The target is an SMI1/KNR4 family protein from an unclassified Pseudoalteromonas.

Target sequence: MTLSEKNISVEDVNNAEEKLALKLPELYKLFLLQNNGGVPEKYAIDFQAKKLRLQGDDIKIFFSIGGKVTNDITFKNKPINNSLPQGLIYIANTHSSNFIILSTREDSYGQVFYKDHEFEDKSPFDPINNQLPESIVKIADDFDEFIAKLYDPDE

Starting minibinder: SDEERERLEAEALELSGQTLRYLIQSEDLAGLDPRTDRVVDAVTALMREAEEEEPATAVAILQVALKAARDFLALLEVEQRNQ

Backbone model:
Amino acid sequence: MTLSEKNISVEDVNNAEEKLALKLPELYKLFLLQNNGGVPEKYAIDFQAKKLRLQGDDIKIFFSIGGKVTNDITFKNKPINNSLPQGLIYIANTHSSNFIILSTREDSYGQVFYKDHEFEDKSPFDPINNQLPESIVKIADDFDEFIAKLYDPDE
Amino acid sequence: SDEERERLEAEALELSGQTLRYLIQSEDLAGLDPRTDRVVDAVTALMREAEEEEPATAVAILQVALKAARDFLALLEVEQRNQ
Repeated sequence: MTLSEKNISVEDVNNAEEKLALKLPELYKLFLLQNNGGVPEKYAIDFQAKKLRLQGDDIKIFFSIGGKVTNDITFKNKPINNSLPQGLIYIANTHSSNFIILSTREDSYGQVFYKDHEFEDKSPFDPINNQLPESIVKIADDFDEFIAKLYDPDE
Repeated sequence: SDEERERLEAEALELSGQTLRYLIQSEDLAGLDPRTDRVVDAVTALMREAEEEEPATAVAILQVALKAARDFLALLEVEQRNQ
């Protein structure tokens, strides 16, 4: 990790959870405490998103708590800036200008997703049925699995 | 009053969201320009200060932040058209 923001405490994470009005998965909180955002050295990820016609992306930057507001998870996920279904949050940008998503929803808690910002959903999010848009695809069962899938394509 | 406080909090949220969108657009347009980093840093400081204030003061600070972010983006757009 390079370009991480200033190290944070458990209190800083608790304050962020309060601002976000949600409880962050423990594995992600541990990641933030070890690395407050930044640019990963292993940045490439492969996945199957047949409907999106995507097979992978490169992580550009993980968002942080504090630092520049343009990369702060509490600012990026304010309701006016977050068009995701309830309980999903942006946690990183990709080089394709897409997003890595973390779920705090009861039915998918801790799961990691990918959102294609350019894909026009044929069926908008339906809060009654809680179906995710087609533009949001699961890529890992938890944050540690997601990190383990990252690799350096230049090696 | 509770009604006035709620109105000011909603206004602050709108100003904050719009300010952030202008900053993101400036980074997309001219992220390598050192002036962009300086403006983002300055506006970040204002937005974080507003979080510590009562709603009326927060709105006033965020109006300054919004103007700075909007005017800088407008400058970048003019410069791009003249290239």

All structures here are computer models, and every effect on binding is predicted from them rather than measured.

## Round 1: I24, D41 and R48

The starting binder is our template, the design to beat. Changing it with I24→V, D41→P and R48→F is predicted to be very harmful, and no reliable complex emerges. In the template, R48 on helix 2 hydrogen-bonds to the backbone of target G66 and G67 and forms a salt bridge with target D72. Phenylalanine can do neither, though the shorter valine or a proline within the helix could also be responsible.

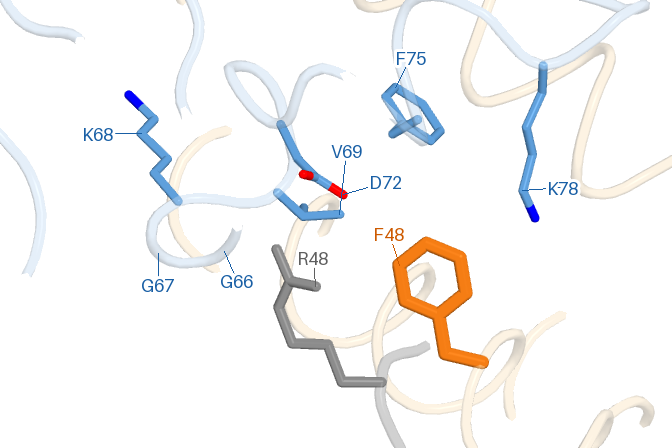
R48→F near target G66, G67 and D72, with the old side chain gray, the new one orange and target residues blue. The close-ups each come from a single predicted structure, whose polar contacts are dashed; some don't hold up in repeat predictions, and the text doesn't count them.

## Round 2: G17, E27 and T44

Together, G17→D, E27→D and T44→E have a strongly negative predicted effect, leaving the binder's placement uncertain. Binder T44 normally rests against target K68 and V69 and hydrogen-bonds to the V69 backbone, a job that may not suit a longer, charged glutamate. On helix 1, aspartate might fall short of target T70, which E27 reaches, or crowd the space left by G17.

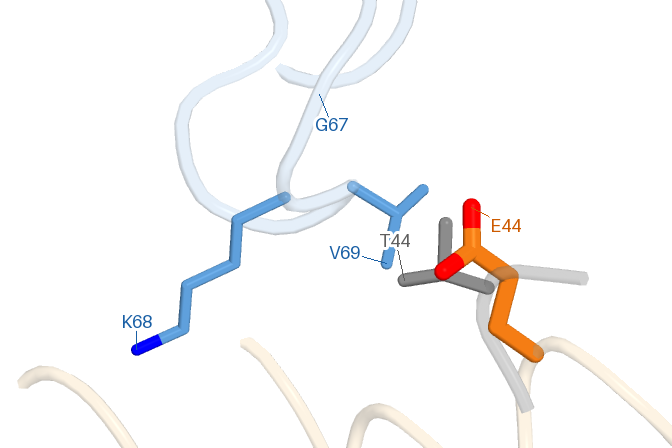
T44→E beside target G67, K68 and V69.

## Round 3: S16, G17 and R48

The combination of S16→I, G17→F and R48→Y underperforms badly in silico and yields no trustworthy pose. Binder S16 only grazes target F75 and K78, as G17 does target I80 and N81. Bulky replacements there could hold helix 1 away from the surface, but their effect cannot be separated from the tyrosine's.

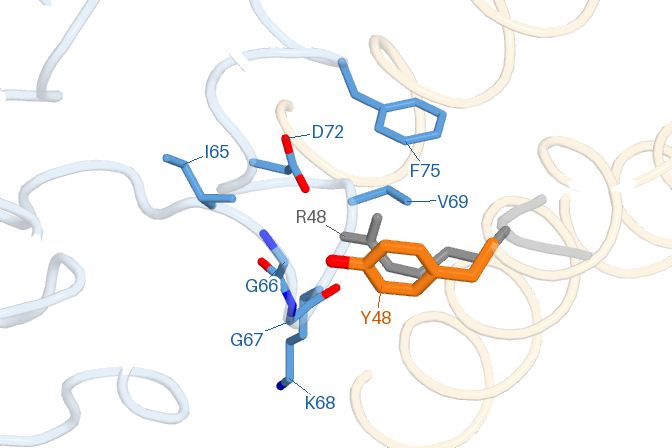
R48→Y near target G66, D72 and F75, with the variant overlaid on the template's pose.

## Round 4: V40

V40→L alone is predicted to be very harmful. The binder's valine, on helix 2, lies against target K68, and with leucine the complex can no longer be modelled convincingly. Both residues are hydrophobic, so the likely problem is size or shape.

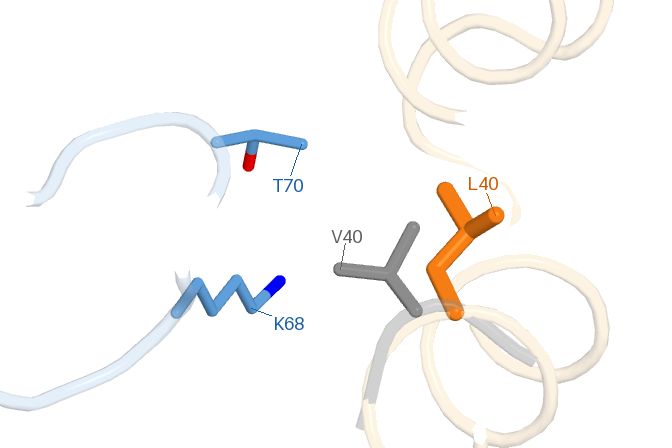
V40→L beside target K68 and T70, superimposed on the template's pose.

## Round 5: R48

For R48→T, the predicted effect is sharply negative, with no dependable binding pose. Threonine is probably too short to reach the target's G66–G67 backbone and D72 as arginine does. Because nothing else changes, this round ties the loss directly to binder position 48.

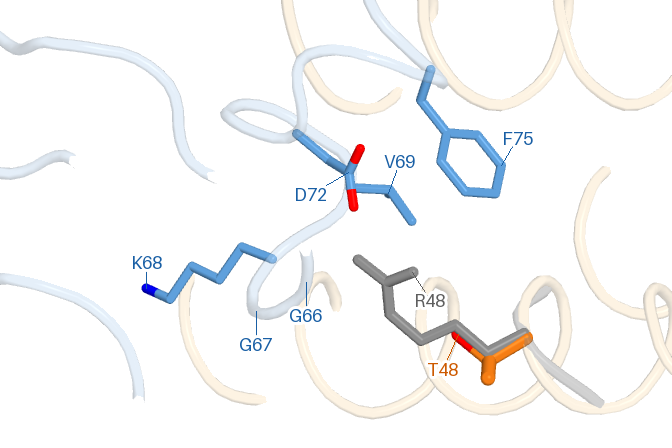
R48→T near target G66, G67 and D72, placed on the template's pose.

## Round 6: L13

L13→V falls far behind the template in silico. Binder L13, on helix 1, leans on target K78 and I80, whereas the variant finds no clear placement. Valine may lack the reach for this patch, and its branching next to the backbone is less comfortable in a helix.

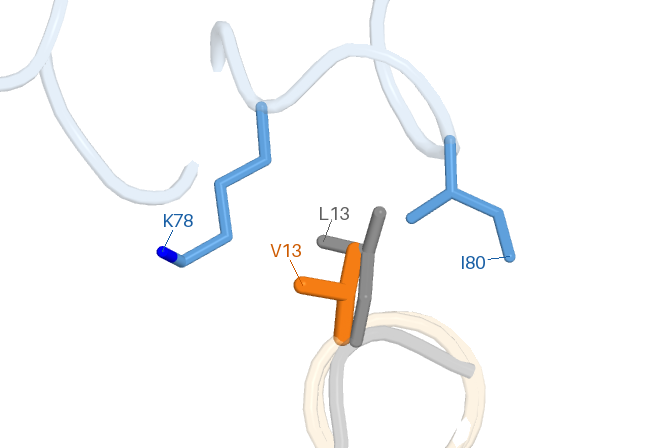
L13→V beside target K78 and I80, overlaid on the template's pose.

## Round 7: L23, E27 and R48

L23→H, E27→T and R48→L are jointly predicted to be very harmful, and the docking becomes unreliable. Binder L23 and E27 both contact target T70, so that site is disturbed just as leucine removes the polar groups at binder position 48. Any of these changes could contribute.

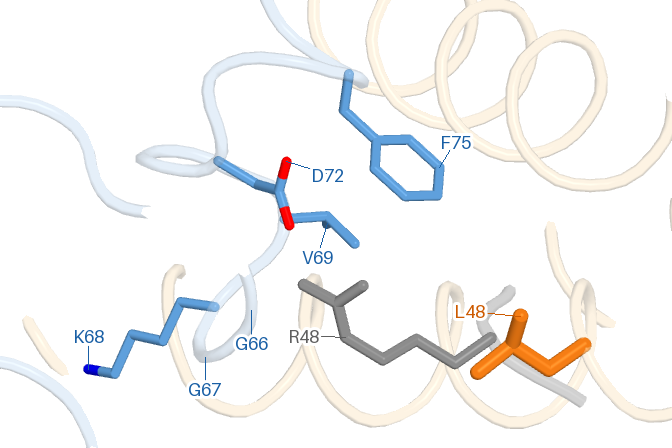
R48→L near target G66, G67 and D72, shown on the template's pose.

## Round 8: E27

E27→Q is predicted to be harmless, performing about as well as the template. Glutamine keeps glutamate's hydrogen bond and packing with target T70, and binder L20 picks up a contact with target K76. Length and hydrogen bonding therefore seem to matter more here than charge. With no clear gain, the template keeps E27.

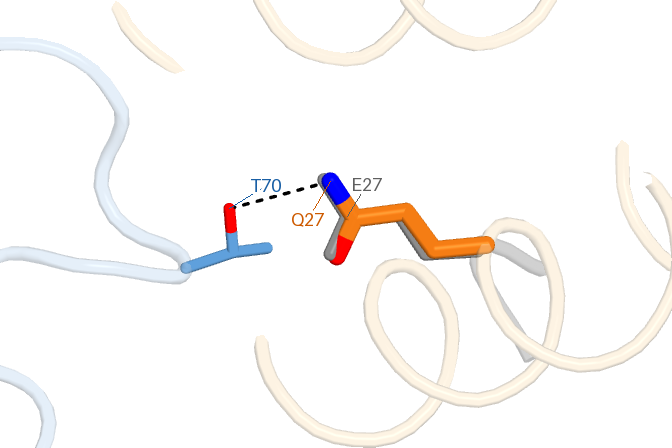
E27→Q next to target T70.

## Round 9: I24, D37 and M47

With I24→V, D37→L and M47→E, the binder underperforms in silico. Valine loses isoleucine's contact with target T70, and leucine gives up the salt bridge to target K68. E47 still touches target V69 and F75, but puts a charge against hydrophobic groups that should suit methionine better. Binder D41 now pairs with target K68 and binder R21 bonds to the target's I80 backbone, apparently without making up the difference.

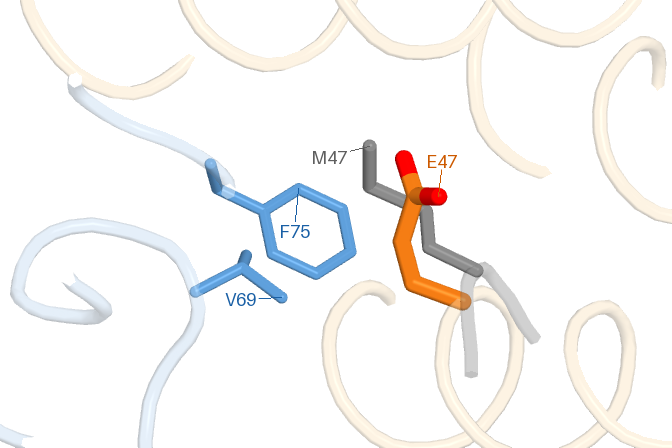
M47→E against target V69 and F75.

## Round 10: E51

The predicted effect of E51→L is strongly negative, and no credible pose remains. Binder E51, on helix 2, forms a salt bridge with target K19 and touches target F75. Leucine could in principle pack against the ring but cannot pair with a lysine, which suggests that the charge matters.

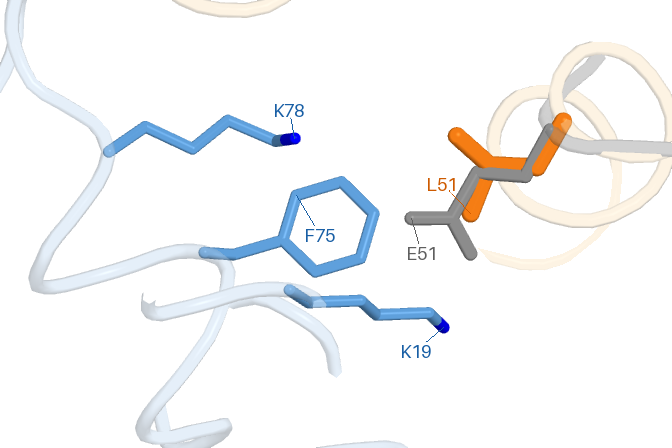
E51→L near target K19, F75 and K78, superimposed on the template's pose.

## Round 11: A45

A45→P is predicted to be helpful, and this variant becomes the template. Neither residue makes a lasting contact with the target, but other binder residues gain some: V40 with target T70, R48 with target V69, and E51 through a salt bridge with target K78. Proline usually strains or bends a helix, so it may adjust helix 2 in a way that seats these neighbors better.

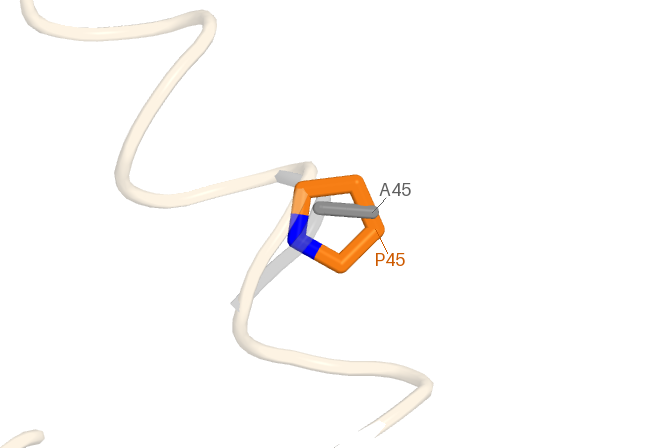
A45→P, with no target residue close enough to be drawn.

## Round 12: L20, R21 and R48

Against the new template, L20→W, R21→Q and R48→L underperform severely in silico, with no reliable complex. Binder L20 fits against target V69, T70 and F75, where tryptophan may be too large. Glutamine may not reproduce R21's hydrogen bonds to target N81 and the I80 backbone, and leucine again strips position 48 of its polar groups.

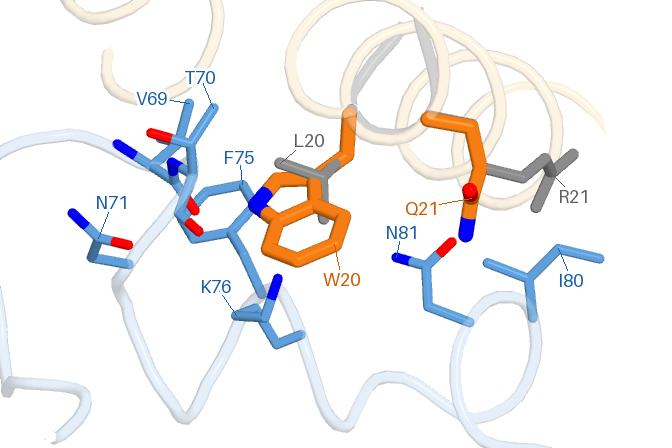
L20→W and R21→Q near target V69, F75, I80 and N81, overlaid on the template's pose.

## Round 13: E6, T44 and R48

E6→R, T44→S and R48→K are together predicted to be harmful. Binder position 6 makes no regular target contact either way, and serine preserves threonine's hydrogen bond and packing with target V69. Lysine still bonds to the target's G67 backbone and adds contact with F75, but loses G66 and the salt bridge to D72. That loss is a plausible cause, though it is not tested alone.

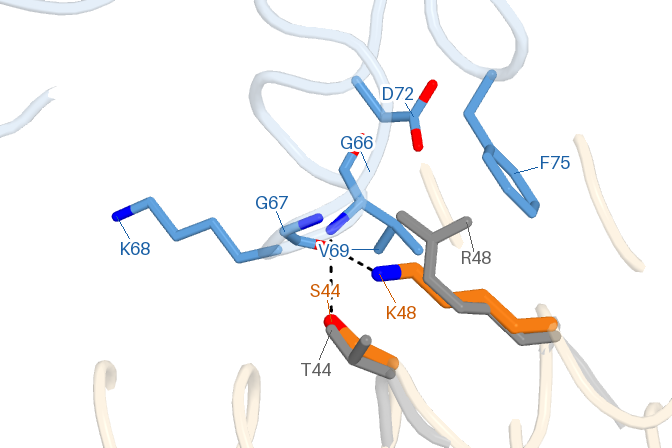
R48→K and T44→S near target G67, V69, D72 and F75.

## Round 14: L23

L23→M has a large negative predicted effect. Methionine sits against target T70 just as the binder's leucine does, so the contacts do not explain the drop.

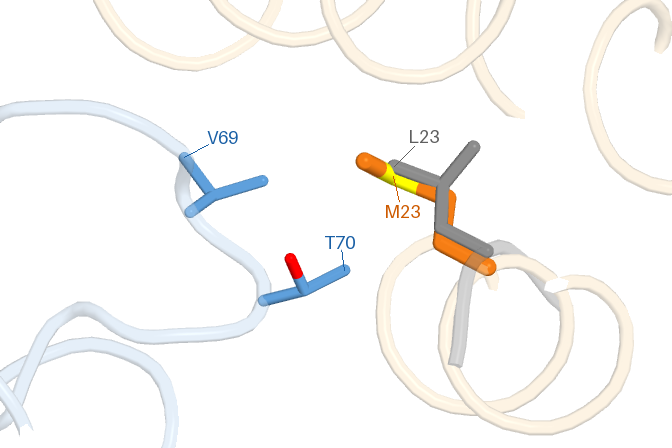
L23→M beside target V69 and T70.

## Round 15: L13, R48 and L73

The variant carrying L13→E, R48→Y and L73→F outperforms the template in silico and replaces it, keeping P45.

Binder E13 trades leucine's packing on target K78 and I80 for a salt bridge with K78. Y48 keeps the hydrogen bond to the target's G67 backbone, replaces the D72 salt bridge with a hydrogen bond, and lays its ring against G66, D72 and F75. Tyrosine thus offers both a broad surface and a polar tip. Binder position 73, on helix 3, stays off the interface, while binder E51 loses its bridge to target K19.

No single change can take the credit. Still, tyrosine evidently can fit at position 48, which points suspicion in round 3 toward the changes at 16 and 17, although that template also lacked P45.

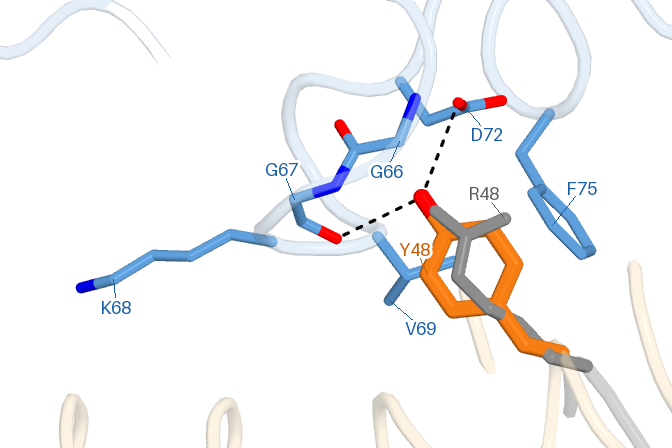
R48→Y among target G66, G67, D72 and F75.

## Round 16: I24

I24→R is predicted to be harmful. The binder loses isoleucine's packing on target T70, and arginine lies against target K76 instead, bringing like charges together. That repulsion and the lost contact probably outweigh a new salt bridge between binder D41 and target K68.

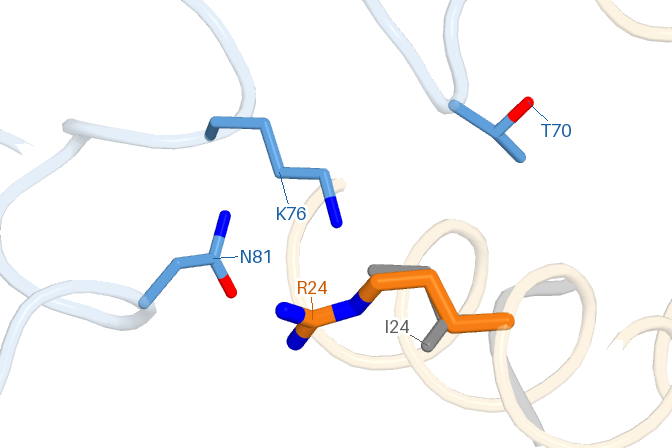
I24→R near target T70, K76 and N81.

## Round 17: L20, R21 and E52

For L20→I, R21→Y and E52→R, the combined predicted effect is negative. Isoleucine retains target V69 and F75 but loses T70, and tyrosine drops arginine's hydrogen bond to target N81. Binder position 52 goes from brushing target K19 to no stable contact.

Packing also thins elsewhere, as binder I24, T44 and Y48 lose it with target T70, K68 and D72, respectively. New salt bridges from binder E27 to target K68 and binder E51 to target K19 do not appear to compensate.

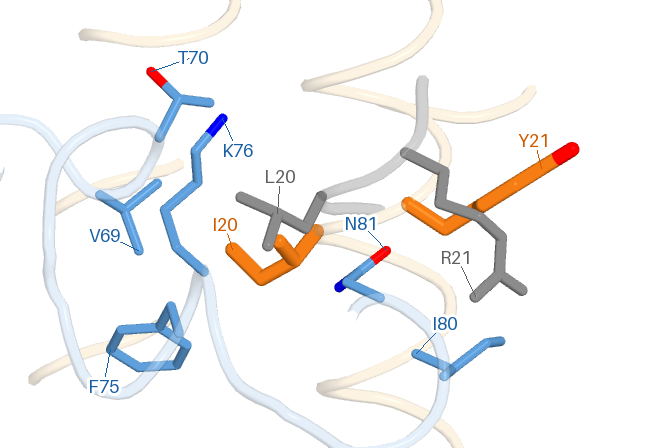
L20→I and R21→Y near target V69, T70, F75 and N81.

## Round 18: L20, R21 and Y48

L20→I, R21→L and Y48→D are predicted to be very harmful as a set, leaving no believable pose. Leucine cannot make R21's hydrogen bond to target N81. Aspartate removes the tyrosine ring and could bring a negative charge close to target D72, though the blame may be shared.

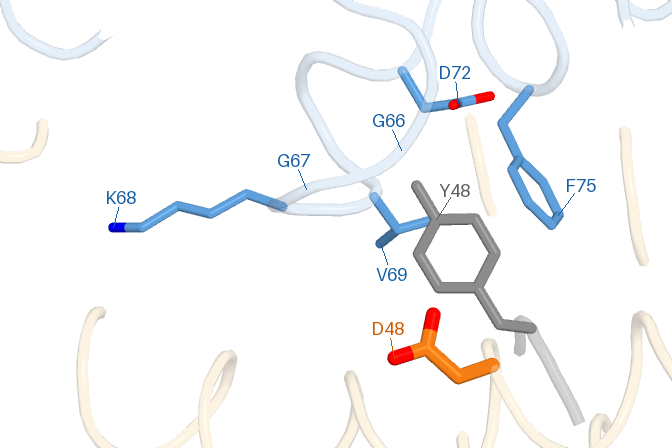
Y48→D near target G66, D72 and F75, placed on the template's pose.

## What this target wants

The best design comes from round 15 and carries L13→E, A45→P, R48→Y and L73→F. It far outperforms the start in silico, and its interface is modelled with confidence.

Final sequence: SDEERERLEAEAEELSGQTLRYLIQSEDLAGLDPRTDRVVDAVTPLMYEAEEEEPATAVAILQVALKAARDFFALLEVEQRNQ

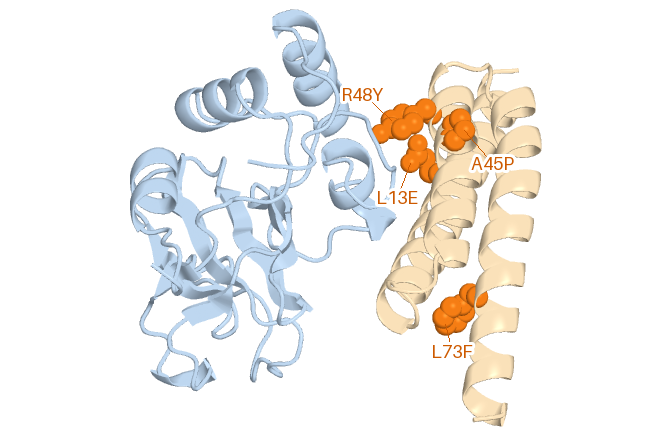
The final complex, with the target pale blue, the binder pale orange and side chains that differ from the start as orange spheres.

The predictions favor a closely fitted hydrophobic center: binder L20 and M47 against target V69 and F75, with L20, L23, I24 and V40 around target T70. Binder position 48 appears to need a long side chain that can bond to both the target's G67 backbone and D72, as tyrosine and arginine do. Proline at binder position 45 is favored, apparently indirectly.

Around that center, the models favor acidic binder residues facing the target's lysines, with D37 at K68 and E13 and E51 at K78. Hydrogen bonds complete the site, from binder R21 to target N81, binder T44 to the target's V69 backbone, and glutamate or glutamine at binder position 27 to target T70.

On the binder, the predictions argue against short or purely hydrophobic residues at 48, a positive charge at 24, and replacing the acid at 51 with leucine. Even mild-looking changes such as L13→V, L23→M and V40→L are strongly disfavored, so matching the chemistry is unlikely to be enough without also matching the shape.